Fitting a nanobody to a DUF6624 domain-containing protein

A site that mixes aromatic rings with charged groups poses a double problem: a binder must cover the nonpolar surface while finding partners for the charges it shields from water. This site, on a DUF6624 domain-containing protein from Gammaproteobacteria, spread both kinds of side chain across helices, strands and loops. All structures and outcomes described here were computed, and none was measured.

The target sequence was: MHQRNASRLKEIIRAHCWPGISLVGEEASKAAWLVAQHSVSEAGFMAECVHLLEEAVAKDDAEGWHLAFLQDRVRTLAGEPQYYGTQFDVDENGWPTPFPIKDPASVNERRAQLGLDSLEERLGQMTEQERKRRANSQHAS

The starting nanobody was: EVQLVESGGGLVQTGDSLRLSCAASGSSGEINVMAWFRQAPGKQRELVARVFIDGNIKYADFAKVRFTISRDTAKQTVYLQMSSLRPEDTAVYYCAVIPSGTLYWGQGTQVTVSS

Numbering runs sequentially along each chain rather than by an antibody scheme, and residues belong to the binder unless marked as the target's. In the starting model, CDR1 hydrogen-bonded to target H38, R73 and Q87. R50 in CDR2 formed a salt bridge with target D89, and I98 in CDR3 lay against target F88, D89 and V90. The framework contributed through F37, L47 and W105. Each mutant was built on the best design so far, the incumbent, and compared with it.

The first mutant, with G to A at position 29, S to T at position 100 and T to K at position 102, was predicted to bind about as well as the starting design. In CDR1, A29 gave up the glycine's backbone hydrogen bond to target H38. In CDR3, T100 lost the serine's faint contact with target F69 and R122, while K102 only grazed target M126 and Q129, much as threonine had. That hydrogen bond seemed dispensable, and the starting design remained the incumbent.

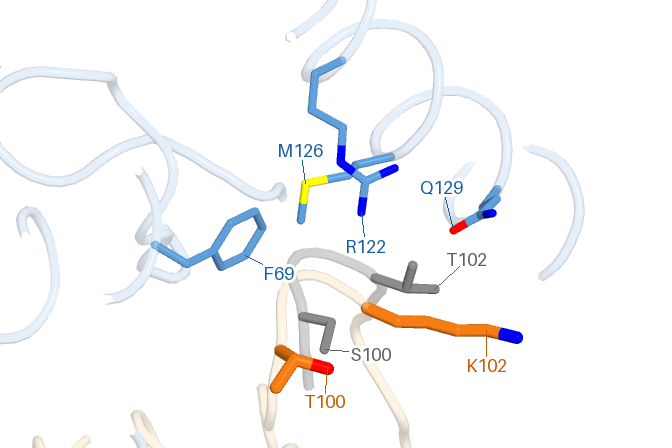
T to K at position 102 and S to T at position 100, with old side chains gray, new ones orange, and target F69, R122, M126 and Q129 blue. Throughout, dashed lines are the polar contacts of just the one model drawn; the text goes by what most predictions agree on, which may be fewer bonds.

With F to L at position 52 and S to F at position 100, predicted recognition of the target was greatly improved. F100 rested against target W33 and F69, an aromatic patch better suited to a ring than to a small hydroxyl group. In CDR2, L52 kept the contact with target F99 but released target T76. Elsewhere, I98 reached target P96, and N32 lost its hydrogen bonds to target R73 and Q87. The aromatic packing was a plausible source of the gain, although neither substitution was tested alone. Both entered the new incumbent.

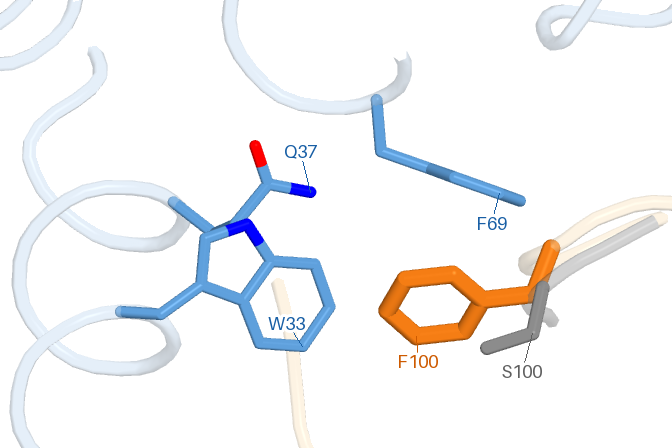
S to F at position 100, with target W33, Q37 and F69.

The computed outcome of V to K at position 33 and T to F at position 102 was a large loss of binding. V33 in CDR1 had leaned on target F99, whereas T102 had only brushed target Q129. The mutant could not be placed reliably on the target, so its contacts were unknown. A charge in place of a compact nonpolar group may have been costly, but the new phenylalanine could not be excluded as a cause.

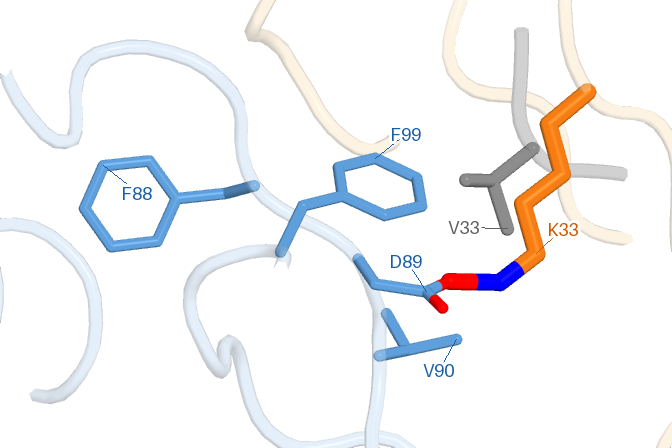
V to K at position 33, with target F88, D89, V90 and F99.

Engineered into the incumbent, G to D at position 29 and N to R at position 32 roughly preserved predicted binding. R32 lay against target T76 and F99, which asparagine had scarcely reached, and hydrogen-bonded to that threonine's side chain and backbone. D29 lost the backbone bond to target H38. The effects may have cancelled, or both may have been small. Neither substitution was kept.

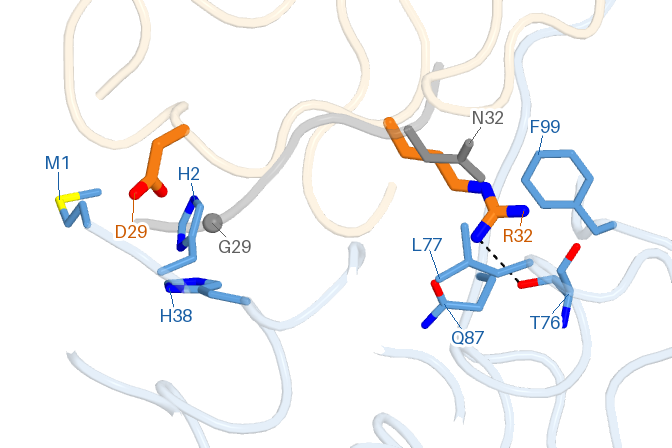
N to R at position 32 and G to D at position 29, with target H38, T76, Q87 and F99.

A mutant combining E to R at position 30, I to G at position 98 and G to T at position 101 was predicted to bind far worse. No dependable complex emerged. E30 had touched target V40 and made a backbone hydrogen bond to target R73, so arginine might have brought like charges together. Glycine at 98 removed the side chain that had covered target F88 and P96, while threonine added bulk where G101 had skimmed target F88 and M126. Their shares in the loss could not be separated.

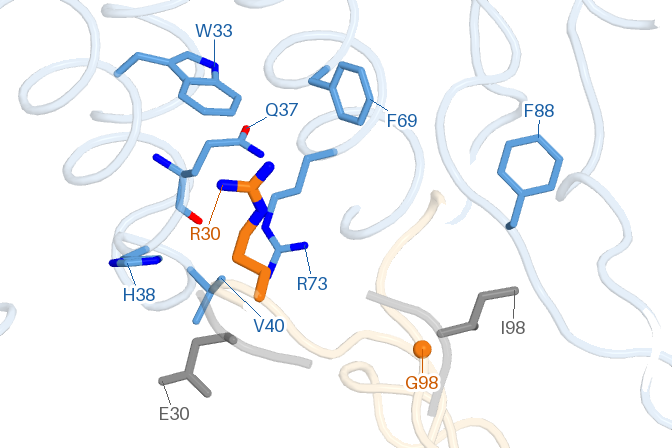
E to R at position 30 and I to G at position 98, overlaid on the incumbent's pose, with target H38, V40, R73 and F88.

With N to D at position 32 and R to L at position 50, modelled recognition was far poorer than in the incumbent. The binding geometry became uncertain. N32 had made only glancing contact with target T76 and F99, but R50 had paired with target D89, which leucine could not do. Losing that salt bridge was a likely cause, perhaps compounded by the added negative charge.

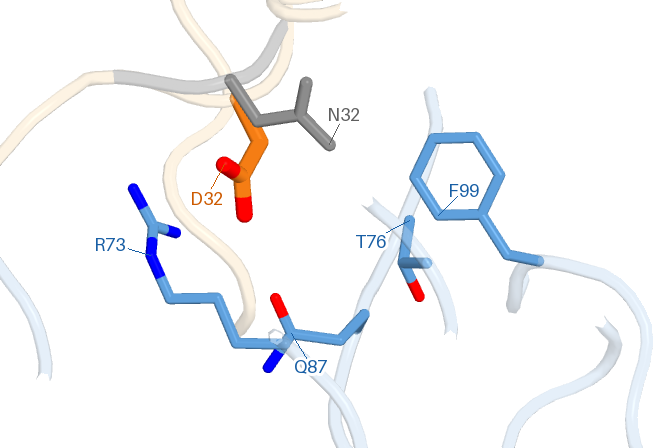
N to D at position 32, overlaid on the incumbent's pose, with target R73, T76, Q87 and F99.

The predicted outcome of V to T at position 33 and G to E at position 101 was no real change in binding. T33 exchanged the valine's contact with target F99 for hydrogen bonds to target D89 and the backbone of target F88. E101 extended among target F69, F88, R122 and M126, forming a salt bridge with the arginine. These bonds may only have repaid the cost of taking polar groups out of water. The incumbent stood.

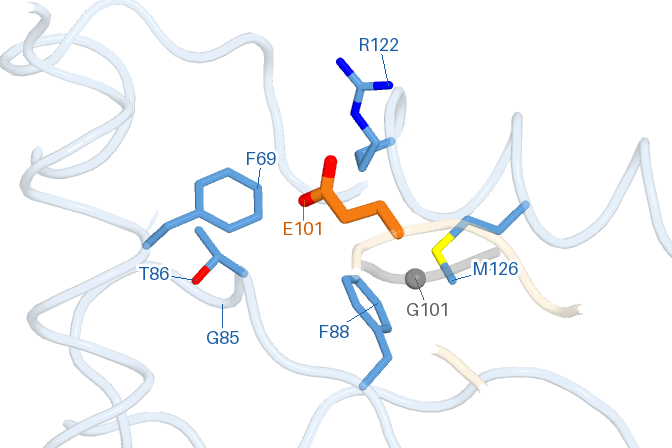
G to E at position 101, with target F69, F88, R122 and M126.

Introduced together, V to K at position 33 and A to M at position 35 greatly loosened modelled binding. K33 left target F99 and formed a salt bridge with target D89, while M35 pressed on target V90, which alanine had hardly touched. However, R50 lost its own bridge to target D89, L52 left target F99, and E30 lost its backbone bond to target R73. The lysine may have competed with R50 and shifted the binder. Both mutants carrying K33 had fared badly, though neither isolated it.

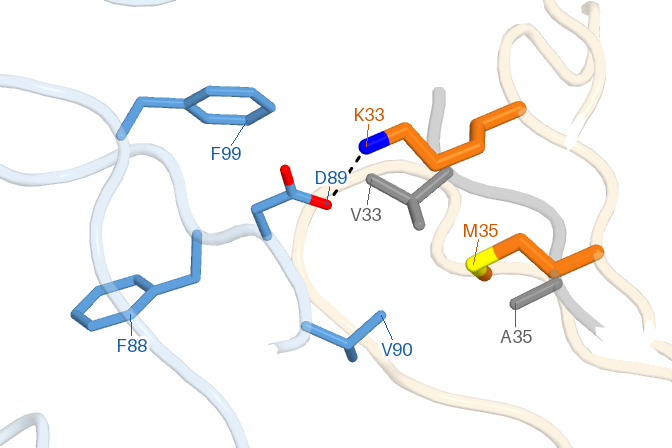
V to K at position 33 and A to M at position 35, with target F88, D89, V90 and F99.

The mutant with R to N at position 50, I to M at position 98 and T to I at position 102 was expected to bind far worse. It yielded no trustworthy arrangement on the target. Neutral asparagine could not preserve the salt bridge to target D89, and flexible methionine may have fitted target F88 and P96 less well than branched isoleucine. T102, at the fringe near target Q129, had little contact to lose.

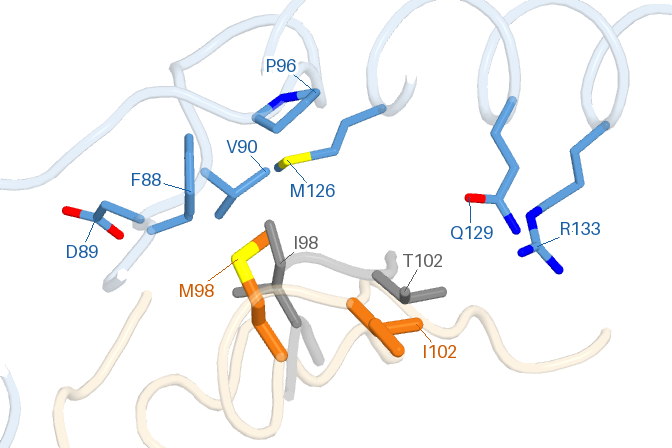
I to M at position 98 and T to I at position 102, overlaid on the incumbent's pose, with target F88, V90, P96 and Q129.

With L to F at position 52 and G to A at position 101, predicted recognition was poorer than in the incumbent. The restored F52 touched target T76 as well as target F99, N32 recovered its original hydrogen bonds, and A101 settled against target F88 and R122. Meanwhile, I98 lost target P96 and L103 lost target E130. The disturbed CDR3 packing may have outweighed the gains, and the result hinted that L52 had contributed to the earlier improvement.

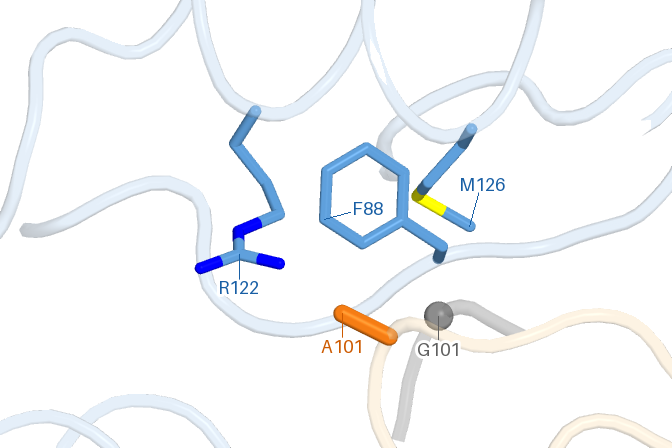
G to A at position 101, with target F88, R122 and M126.

The modelled outcome of A to I at position 35 and I to W at position 98 was a large loss of binding. I35 met target V90, and W98 added target D89, V90 and M126 to the isoleucine's contacts. Yet F37 came away from target V90, F100 left target W33, and the hydrogen bond between the backbones of L47 and target E92 disappeared. Two enlarged side chains on the same strand had probably wedged the framework away.

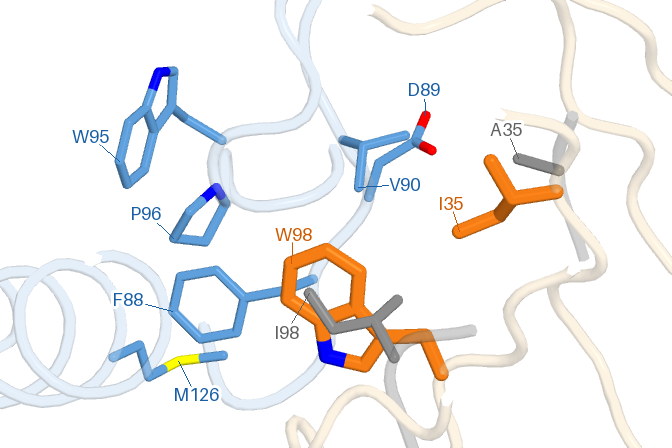
I to W at position 98 and A to I at position 35, with target F88, D89, V90, P96 and M126.

Engineered into the incumbent, G to Y at position 29 and E to D at position 30 tightened predicted binding. Glutamate had touched target V40 and bonded to target R73 through its backbone. The shorter D30 formed a salt bridge with that arginine, hydrogen-bonded to target Q37 and H38, and lay against target W33. Y29 lost the glycine's backbone bond and only grazed target L34 and H38. Nearby, N32 regained target Q87, I53 and D54 met target R73 and L77 respectively, and V33 left target F99. A better placed carboxylate seemed the likelier explanation, though it was not isolated. Both substitutions were carried forward.

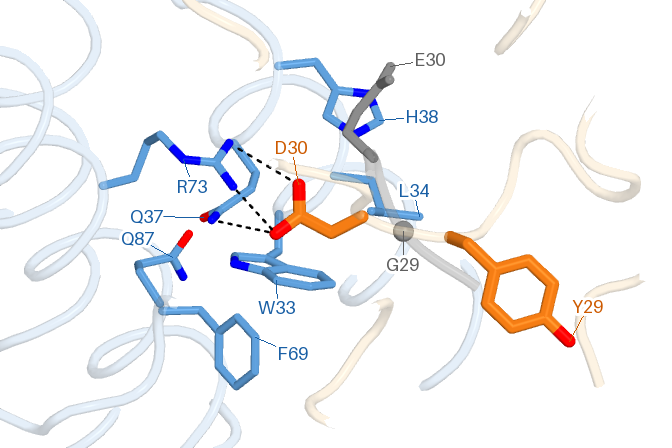
E to D at position 30 and G to Y at position 29, with the old binder overlaid on the new pose beside target W33, L34, Q37, H38 and R73.

The mutant with N to R at position 32 and R to H at position 50 was predicted to bind far worse. Its placement was unresolved. N32 had touched target R73 and bonded to target Q87, and R50 had held target D89. Since R32 had been tolerated in an earlier background, suspicion fell mainly on histidine, a shorter and mostly uncharged substitute for arginine.

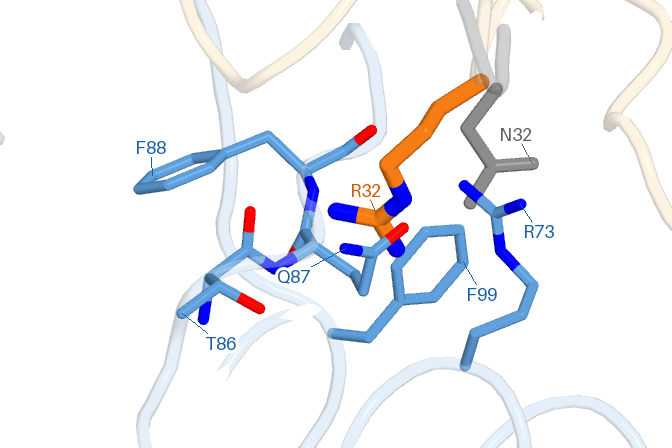
N to R at position 32, overlaid on the incumbent's pose, with target R73, Q87 and F99.

With V to I at position 33 and G to K at position 101, computed recognition was about equal to that of the incumbent. I33 firmed up the valine's faint contacts with target D89 and V90, and I98 exchanged target P96 for target M126. K101 lay against target R122, where repulsion may have offset the added packing. Neither substitution was retained.

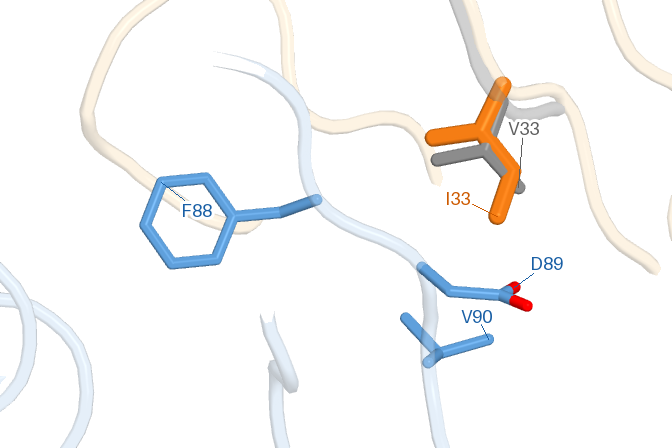
V to I at position 33, with target F88, D89 and V90.

The predicted outcome of D to S at position 54, P to V at position 99 and G to Q at position 101 was a gain in binding. Where glycine had merely brushed target M126, Q101 nestled against target F69, F88 and R122 and hydrogen-bonded to the backbone of target T86. S54 largely withdrew from target L77. V99, like proline, made no lasting contact, though it may have altered the loop's shape. In CDR1, Y29 settled onto target W33 and L34, while D30 released target Q37. The glutamine offered the most visible explanation, but all three substitutions were adopted together.

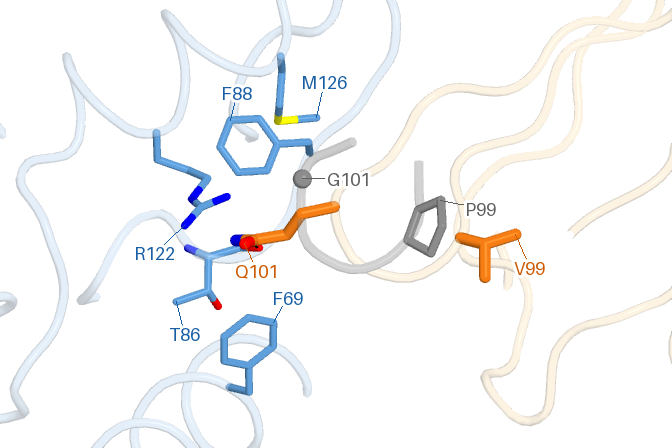
G to Q at position 101 and P to V at position 99, with target F69, T86, F88, R122 and M126.

This mutant was the best design overall, with a confidently modelled interface and far better predicted binding than the start. It carried Y29, D30, L52, S54, V99, F100 and Q101.

Its sequence was: EVQLVESGGGLVQTGDSLRLSCAASGSSYDINVMAWFRQAPGKQRELVARVLISGNIKYADFAKVRFTISRDTAKQTVYLQMSSLRPEDTAVYYCAVIVFQTLYWGQGTQVTVSS

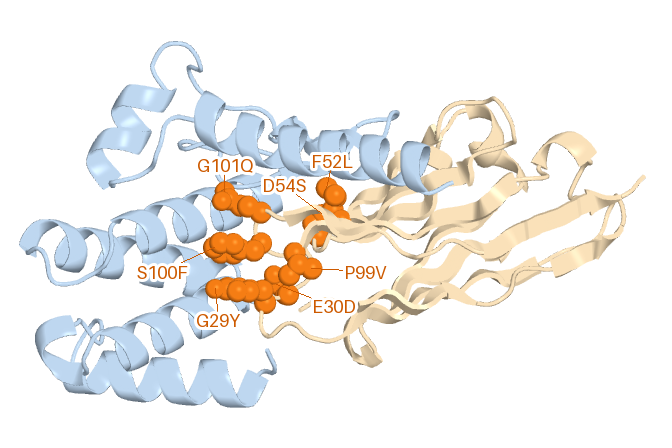
The final complex, with the target pale blue, the binder pale orange and side chains differing from the start as orange spheres.

The predictions favored arginine at position 50, paired with target D89, and isoleucine at 98, against target F88 and V90. Every mutant that replaced either fared far worse, although each also carried other substitutions. Around this core, F37, L47 and W105 held the framework against target V90, E92, G94 and E130.

The favored additions were an aromatic ring at 100 beside target F69 and, in the final model, target W65; aspartate at 30 for target R73; tyrosine at 29 over target W33 and L34; and leucine at 52 on target F99. At 101, a long, neutral, polar side chain accompanied a gain, whereas charged ones accompanied none. The predictions argued against lysine at 33 and against enlarging 35 and 98 together, because the new contacts there came with the loss of established ones.